# Substitutions in a minibinder against a cupin domain-containing protein

The starting design was a helical minibinder of 94 residues, set against strands and neighbouring loops of its target, a cupin domain-containing protein. All structures and binding effects here were computed, not measured, so experiments might show otherwise.

Target sequence: MNNQQDMSAHRFTQPGEEEVEVIGGKTHLWHSKPGFTATEDLLFVRVLIQPGEGHSFHYHPNKEEIIYFISGTAEQWLEDEMRVMGPGSSLYIPKGVVHATYNRSDSPIEFIAVITPASAEGPVTVEVGERPA

Starting design: NLFDDDDDEDQAIFKFFLALYEENGKDAEKFKEELEKYLKDEDEEKFLARILRKYIKIFQNKIRNSKGDEKEEYKEINKIIVKMYSAFMQFLER

A model of the two together, with the target as the first chain:
């Protein structure tokens, strides 16, 4: 098939070959996204959150997400529910559901996010900010 | 100072603020007024934040290690602690 041969992108990603994106106190180590791999559906990213940092309340109107924690301790919100989450724990975030992740500890957090679909109509992320009184 | 480092002190502080929240938490402004009476500086605020997160984790463990009616009771208590923590975090943003 012509398109696969011409559109082939990173099929193997060794340590250090990830595409790096830094946003605030978060480092994104992309293993799969459009423009890095030939994916149409699968986003796969490792995220590092430094102490005192996080991603305040937001949602993805047209994407669902699983977060799996590799290391550290997270204050993880899913709407008005919260869990203190450590290595080996996970959550499922449905489309449009407001969530936030905070690092209230003195060590970095690392987690994997698996997100689908890779592309969708409308905004990718809608920031809500601090929860209103 | 209400906030000593003893575990018995942590429990006493937690129980005090839980009772305060249960009495006043239906009215967010009333709860905020009560918090101002007891929390005078940033160190006391950070200390309470730590205690509330500690007890959320304690009840997460109680939920995991229990069954039946006891598990459901712990789930309901933990929901209240999380609501109190959310109200407290909103107080910190004022």
């Amino acid at each position: 098939m012509n398109n696969q041969q011409d559109m082939s992108a990173h099929r193997f990603t060794q340590p250090g070959e990830e595409e790096v994106e830094v946003i605030g106190g978060k480092t994104h180590l992309w293993h799969s996204k459009p423009g890095f791999t030939a994916t149409e559906d699968l986003l796969f990213v490792r995220v590092l959150i430094q102490p005192g940092e996080g991603h305040s309340f937001h949602y993805h109107p047209n994407k669902e997400e699983i977060i799996y924690f590799i290391s550290g301790t997270a204050e993880q919100w899913l709407e008005d529910e919260m869990r203190v989450m450590g290595p080996g724990s996970s959550l499922y975030i449905p489309k449009g559901v407001v969530h936030a992740t905070y690092n209230r500890s003195d060590s970095p957090i690392e987690f994997i996010a698996v997100i689908t679909p890779a592309s969708a109509e409308g905004p990718v992320t809608v920031e809500v900010g601090e929860r209103p009184a | 100072n209400l906030f000593d480092d003893d575990d018995d002190e942590d429990q006493a502080i937690f129980k005090f603020f839980l009772a305060l929240y249960e009495e006043n938490g239906k009215d967010a402004e009333k709860f905020k007024e009560e918090l101002e009476k007891y929390l005078k500086d940033e160190d006391e605020e950070k200390f309470l934040a730590r205690i509330l997160r500690k007890y959320i984790k304690i009840f997460q463990n109680k939920i995991r290690n229990s069954k039946g009616d006891e598990k459901e009771e712990y789930k309901e208590i933990n929901k209240i602690i999380v609501k109190m923590y959310s109200a407290f975090m909103q107080f910190l943003e004022r």

The binder met the target with its third and fourth helices. On helix 3, R53 lay against the similarly charged target R104, I56 rested on target M82, and Q60 leaned on target R83 while hydrogen bonding to the backbone of target V84. On helix 4, V82 touched target W77, E81 and M82, and S86 also met W77. Binder Y85 hydrogen bonded to target E75 and nestled against that residue, W77 and M82. Farther along, binder E93 sat against another acid, target E130.

1. The first variant combined S to Q at position 86 with Q to K at position 90, and predicted affinity decreased as a result. Binder S86 had rested on target W77, while Q90 had only grazed target R131 and P132. The variant could not be placed reliably on the target. Crowding beside W77 was a possible cause, but the substitutions could not be judged separately, and neither was kept.

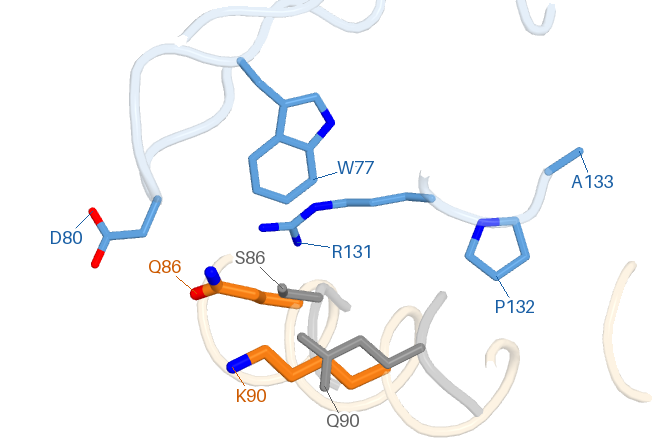
S to Q at position 86 and Q to K at position 90 beside target W77, D80, R131, P132 and A133, with old side chains gray, new ones orange and target residues blue. Dashes in these pictures mark polar contacts in a single prediction; some don't hold up in repeat predictions, and the text doesn't count them.

2. Modelled binding after K to E at position 32 and Q to Y at position 60 was weaker. Binder K32, on helix 2, had no lasting contact with the target, whereas Q60 had engaged target R83 and the V84 backbone. That made position 60 the likelier cause, although the pairing and an uncertain binding arrangement left this unproven. The starting design was retained.

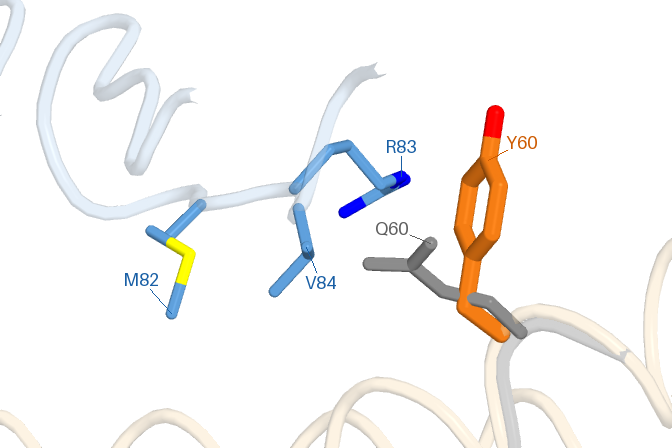
Q to Y at position 60, overlaid on the earlier design's pose, with target M82, R83 and V84.

3. Next came Q to M at position 60 alone. Relative to the starting design, computed affinity was lowered, and no dependable pose emerged. Methionine is about as long as glutamine but lacks its amide, which suggested that the hydrogen bond to the backbone of target V84 mattered. The substitution was dropped.

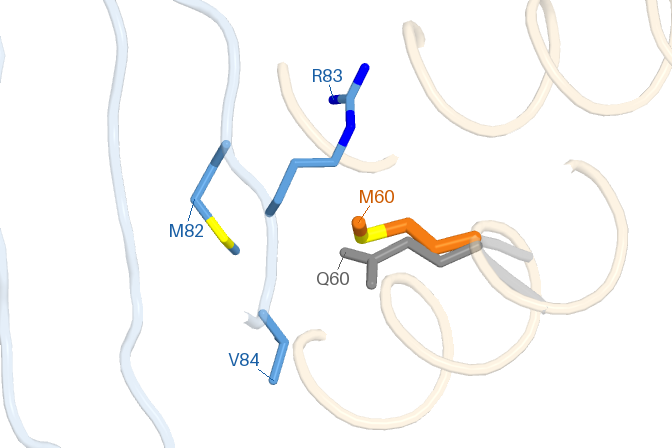
Q to M at position 60, overlaid on the earlier design's pose, with target M82, R83 and V84.

4. As a result of S to Y at position 86, predicted affinity decreased. The small serine had fitted against target W77, but with tyrosine the binder's placement became uncertain. Aromatic rings can stack well on tryptophan, yet they need room, and this site probably offered too little. The starting design remained the best so far.

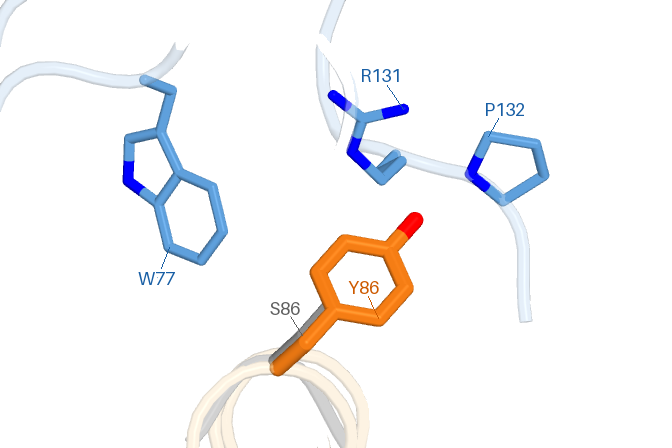
S to Y at position 86, superimposed on the earlier design's pose, with target W77, R131 and P132.

5. Binding after Q to E at position 60 and S to W at position 86 was predicted to be weaker. The pair put a charge where the binder had met the target V84 backbone and a bulky ring where it had met target W77. Either could have been harmful, and there was no trustworthy structure to inspect. Both were discarded.

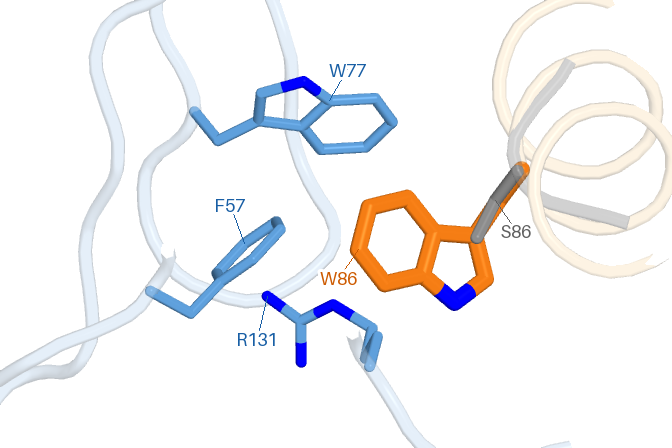
S to W at position 86, superimposed on the earlier design's pose, with target F57, W77 and R131.

6. This variant carried E to Y at position 93. Relative to the starting design, expected affinity was neither clearly raised nor lowered. The glutamate had sat against the negative target E130, whereas the tyrosine merely brushed target R104. Removing the apparent repulsion seemed to bring little benefit, and E93 stayed.

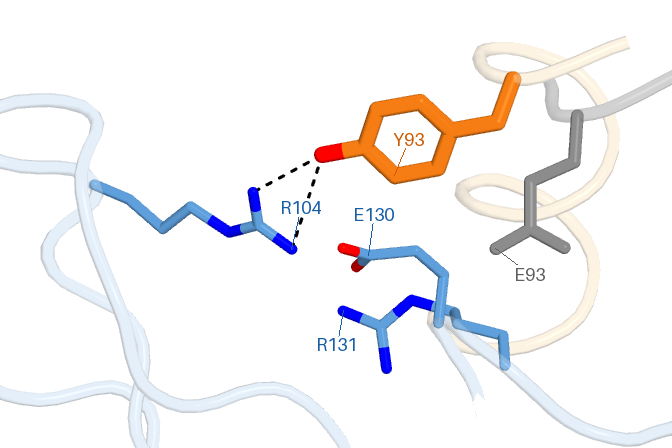
E to Y at position 93, with target R104, E130 and R131.

7. With M to R at position 89, on helix 4, predicted affinity increased. The methionine had made only glancing contact with target R104, and the arginine placed a positive charge near that same positive residue. Such a pairing would ordinarily be unfavorable, so the contacts did not explain the gain. This variant became the best design so far.

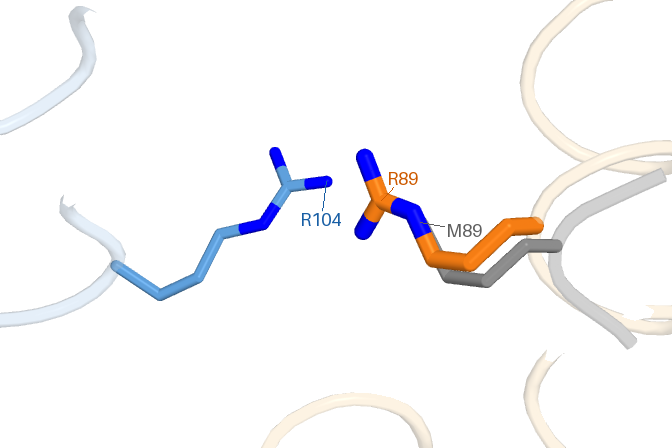
M to R at position 89, with target R104.

8. Computed binding after R to L at position 53 was stronger. The arginine had pressed against target R104, charge against like charge. Leucine still touched R104 but also settled against target E75, M82 and V84, probably replacing repulsion with better nonpolar packing. Elsewhere, binder R50 gained a hydrogen bond to the target R104 backbone, binder Y85 also bonded to R104, and binder I56 reached target V84, although binder S86 lost touch with target W77. L53 was carried forward alongside R89.

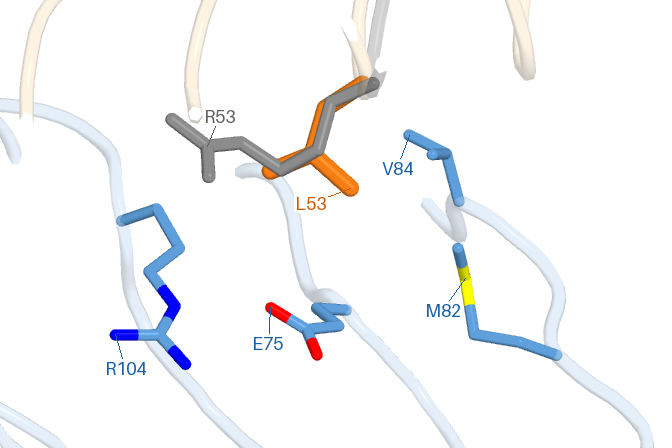
R to L at position 53, with target E75, M82, V84 and R104.

9. The next substitution was A to W at position 87. Against the best design so far, predicted affinity was about level. The alanine had made no consistent contact, while tryptophan reached target A133. Binder L92 also met target R104, and binder E93 formed a salt bridge with it. However, binder R50 lost its hydrogen bond to that residue's backbone, and binder L53 parted from target E75 and M82. Gains and losses may have cancelled, and the substitution was not kept.

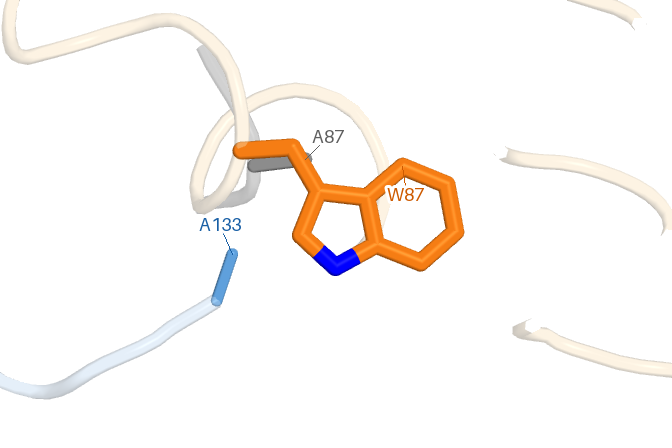
A to W at position 87, with target A133.

10. After R to K at position 50, on helix 3, modelled affinity held roughly steady. The arginine's hydrogen bond to the target R104 backbone gave way to a salt bridge between lysine and target D106. Either basic side chain apparently found a comparable partner in this loop. The best design so far retained R50.

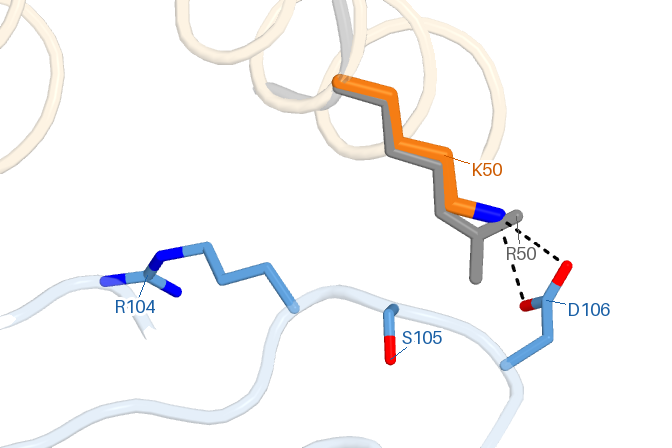
R to K at position 50, with target R104, S105 and D106.

11. Predicted binding after Y to E at position 85 was far weaker. The tyrosine had hydrogen bonded to target E75 and R104 while lying against target E75, W77 and M82. With glutamate, no convincing arrangement was found. Losing the ring and bringing a negative charge toward E75 probably both hurt, so the binder kept Y85.

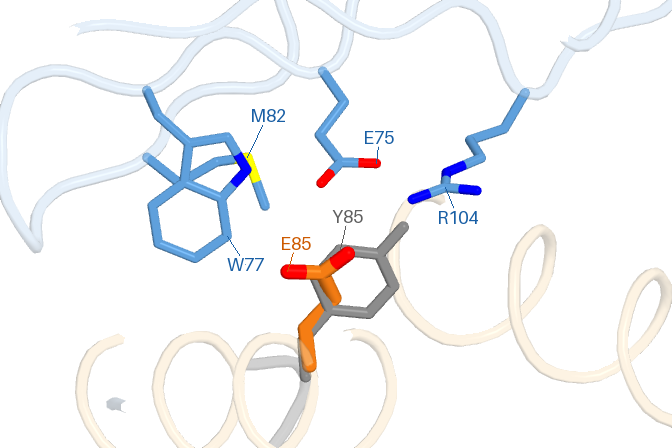
Y to E at position 85, overlaid on the earlier design's pose, with target E75, W77, M82 and R104.

12. This variant paired L to R at position 53 with I to M at position 56. Relative to the best design so far, computed affinity was greatly lowered, and the binder's position was unresolved. Binder L53 and I56 had together covered target M82 and V84. Restoring arginine reversed an earlier gain and plausibly renewed repulsion with target R104, but the methionine's share was unknown. Neither substitution was adopted.

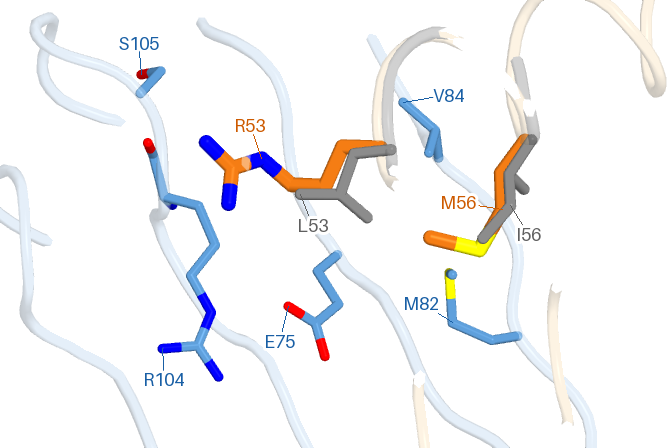
L to R at position 53 and I to M at position 56, overlaid on the earlier design's pose, with target E75, M82, V84, R104 and S105.

13. As a result of I to V at position 56 and E to N at position 76, predicted affinity increased. The smaller valine touched target M82 and V84 just as isoleucine had, and position 76, on helix 4, had no stable target contact before or after. These unchanged contacts offered no explanation, and neither substitution could be credited alone. Both entered the best design so far.

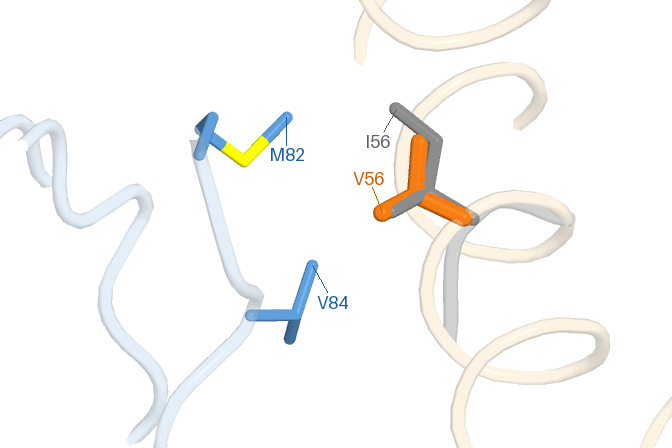
I to V at position 56, with target M82 and V84.

14. Modelled binding after Q to E at position 60 was much weaker. Like glutamine, the glutamate lay against target R83 and V84 and hydrogen bonded to the V84 backbone, so the contacts did not account for the drop. One possibility was the cost of partly removing a charged group from water, even beside the positive R83. The binder kept Q60.

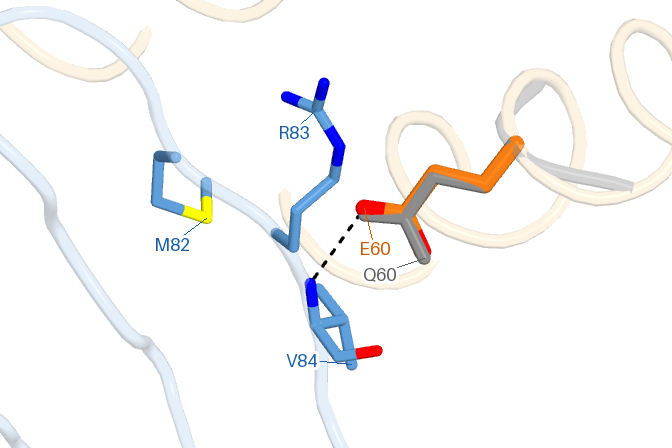
Q to E at position 60, with target M82, R83 and V84.

15. Then came L to E at position 53. Compared with the best design so far, expected affinity was sharply lowered, with no reliable model of the complex. Leucine had fitted among target E75, M82, V84 and R104. A carboxylate probably suited the nonpolar M82 and V84 poorly and was repelled by E75, whatever attraction R104 offered. Leucine was retained.

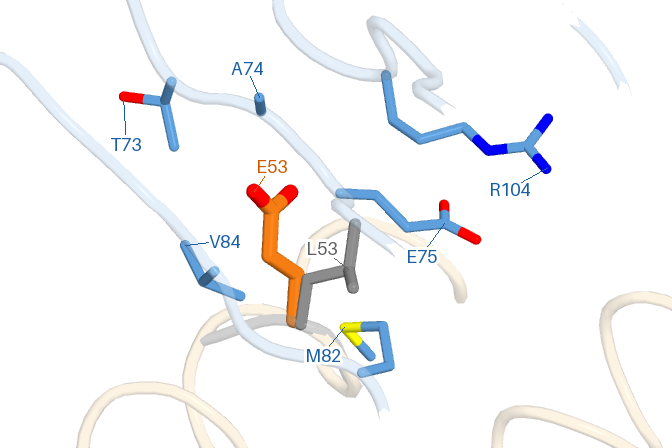
L to E at position 53, superimposed on the earlier design's pose, with target T73, A74, E75, M82, V84 and R104.

16. With R to V at position 89, predicted affinity decreased greatly. In the best design so far, the arginine by now lay against target F57, W77 and Y102 and hydrogen bonded to the target R131 backbone. Valine, apparently too short to reach these partners, only skimmed target R104. Binder R50 also lost its bond to the R104 backbone, and binder L53 lost contact with target E75 and M82. The variant was set aside.

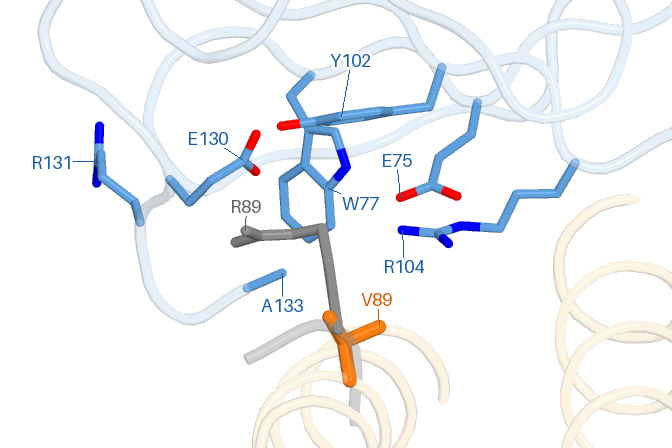
R to V at position 89, with target E75, W77, Y102, R104, E130, R131 and A133.

17. Computed binding after R to M at position 89, a return to the starting residue, was far weaker. Methionine touched target R131 but lacked arginine's backbone hydrogen bond and aromatic contacts, and binder R50 and L53 suffered the same losses as with valine. A long side chain alone therefore seemed insufficient. Arginine's flat, positive guanidinium group, which can both lie against aromatic rings and donate hydrogen bonds, probably made the difference. R89 stayed.

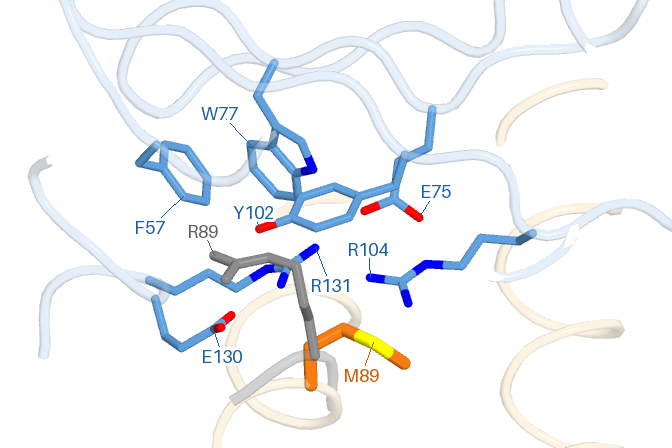
R to M at position 89, with target F57, E75, W77, Y102, R104, E130 and R131.

The best design overall was variant 13, which carried R to L at position 53, I to V at position 56, E to N at position 76 and M to R at position 89. It was predicted to bind far better than the starting design, and its interface was modelled with confidence.

Final design: NLFDDDDDEDQAIFKFFLALYEENGKDAEKFKEELEKYLKDEDEEKFLARILLKYVKIFQNKIRNSKGDEKEEYKNINKIIVKMYSAFRQFLER

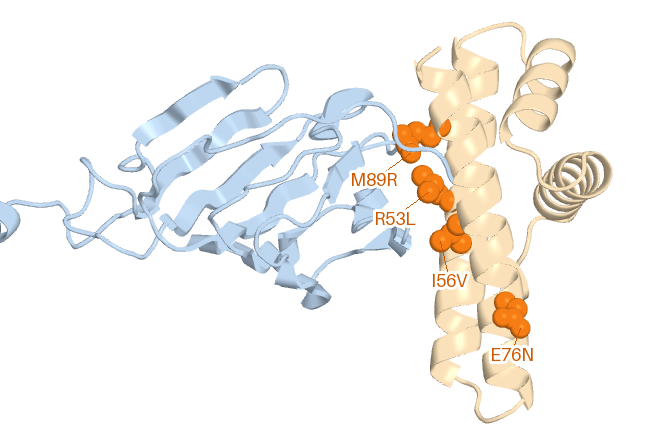
The whole final complex, with the target pale blue, the binder pale orange and the side chains that differ from the start as orange spheres.

Against this target, the predictions favored a binder whose helix 3 covered target M82 and V84 with nonpolar side chains: leucine at position 53 and valine or isoleucine at 56. At position 60 they favored glutamine, a neutral hydrogen bond partner for the target backbone. On helix 4 they favored tyrosine at 85, combining ring packing with hydrogen bonds, a small serine at 86 beside target W77, and arginine at 89 against the target's aromatic cluster. The substitutions tried at binder positions 50, 87 and 93 made little difference. The choices to avoid, by these predictions, were a charge of either sign at 53, glutamate or methionine at 60, glutamate at 85, a bulky ring at 86, and a nonpolar replacement such as valine or methionine at 89.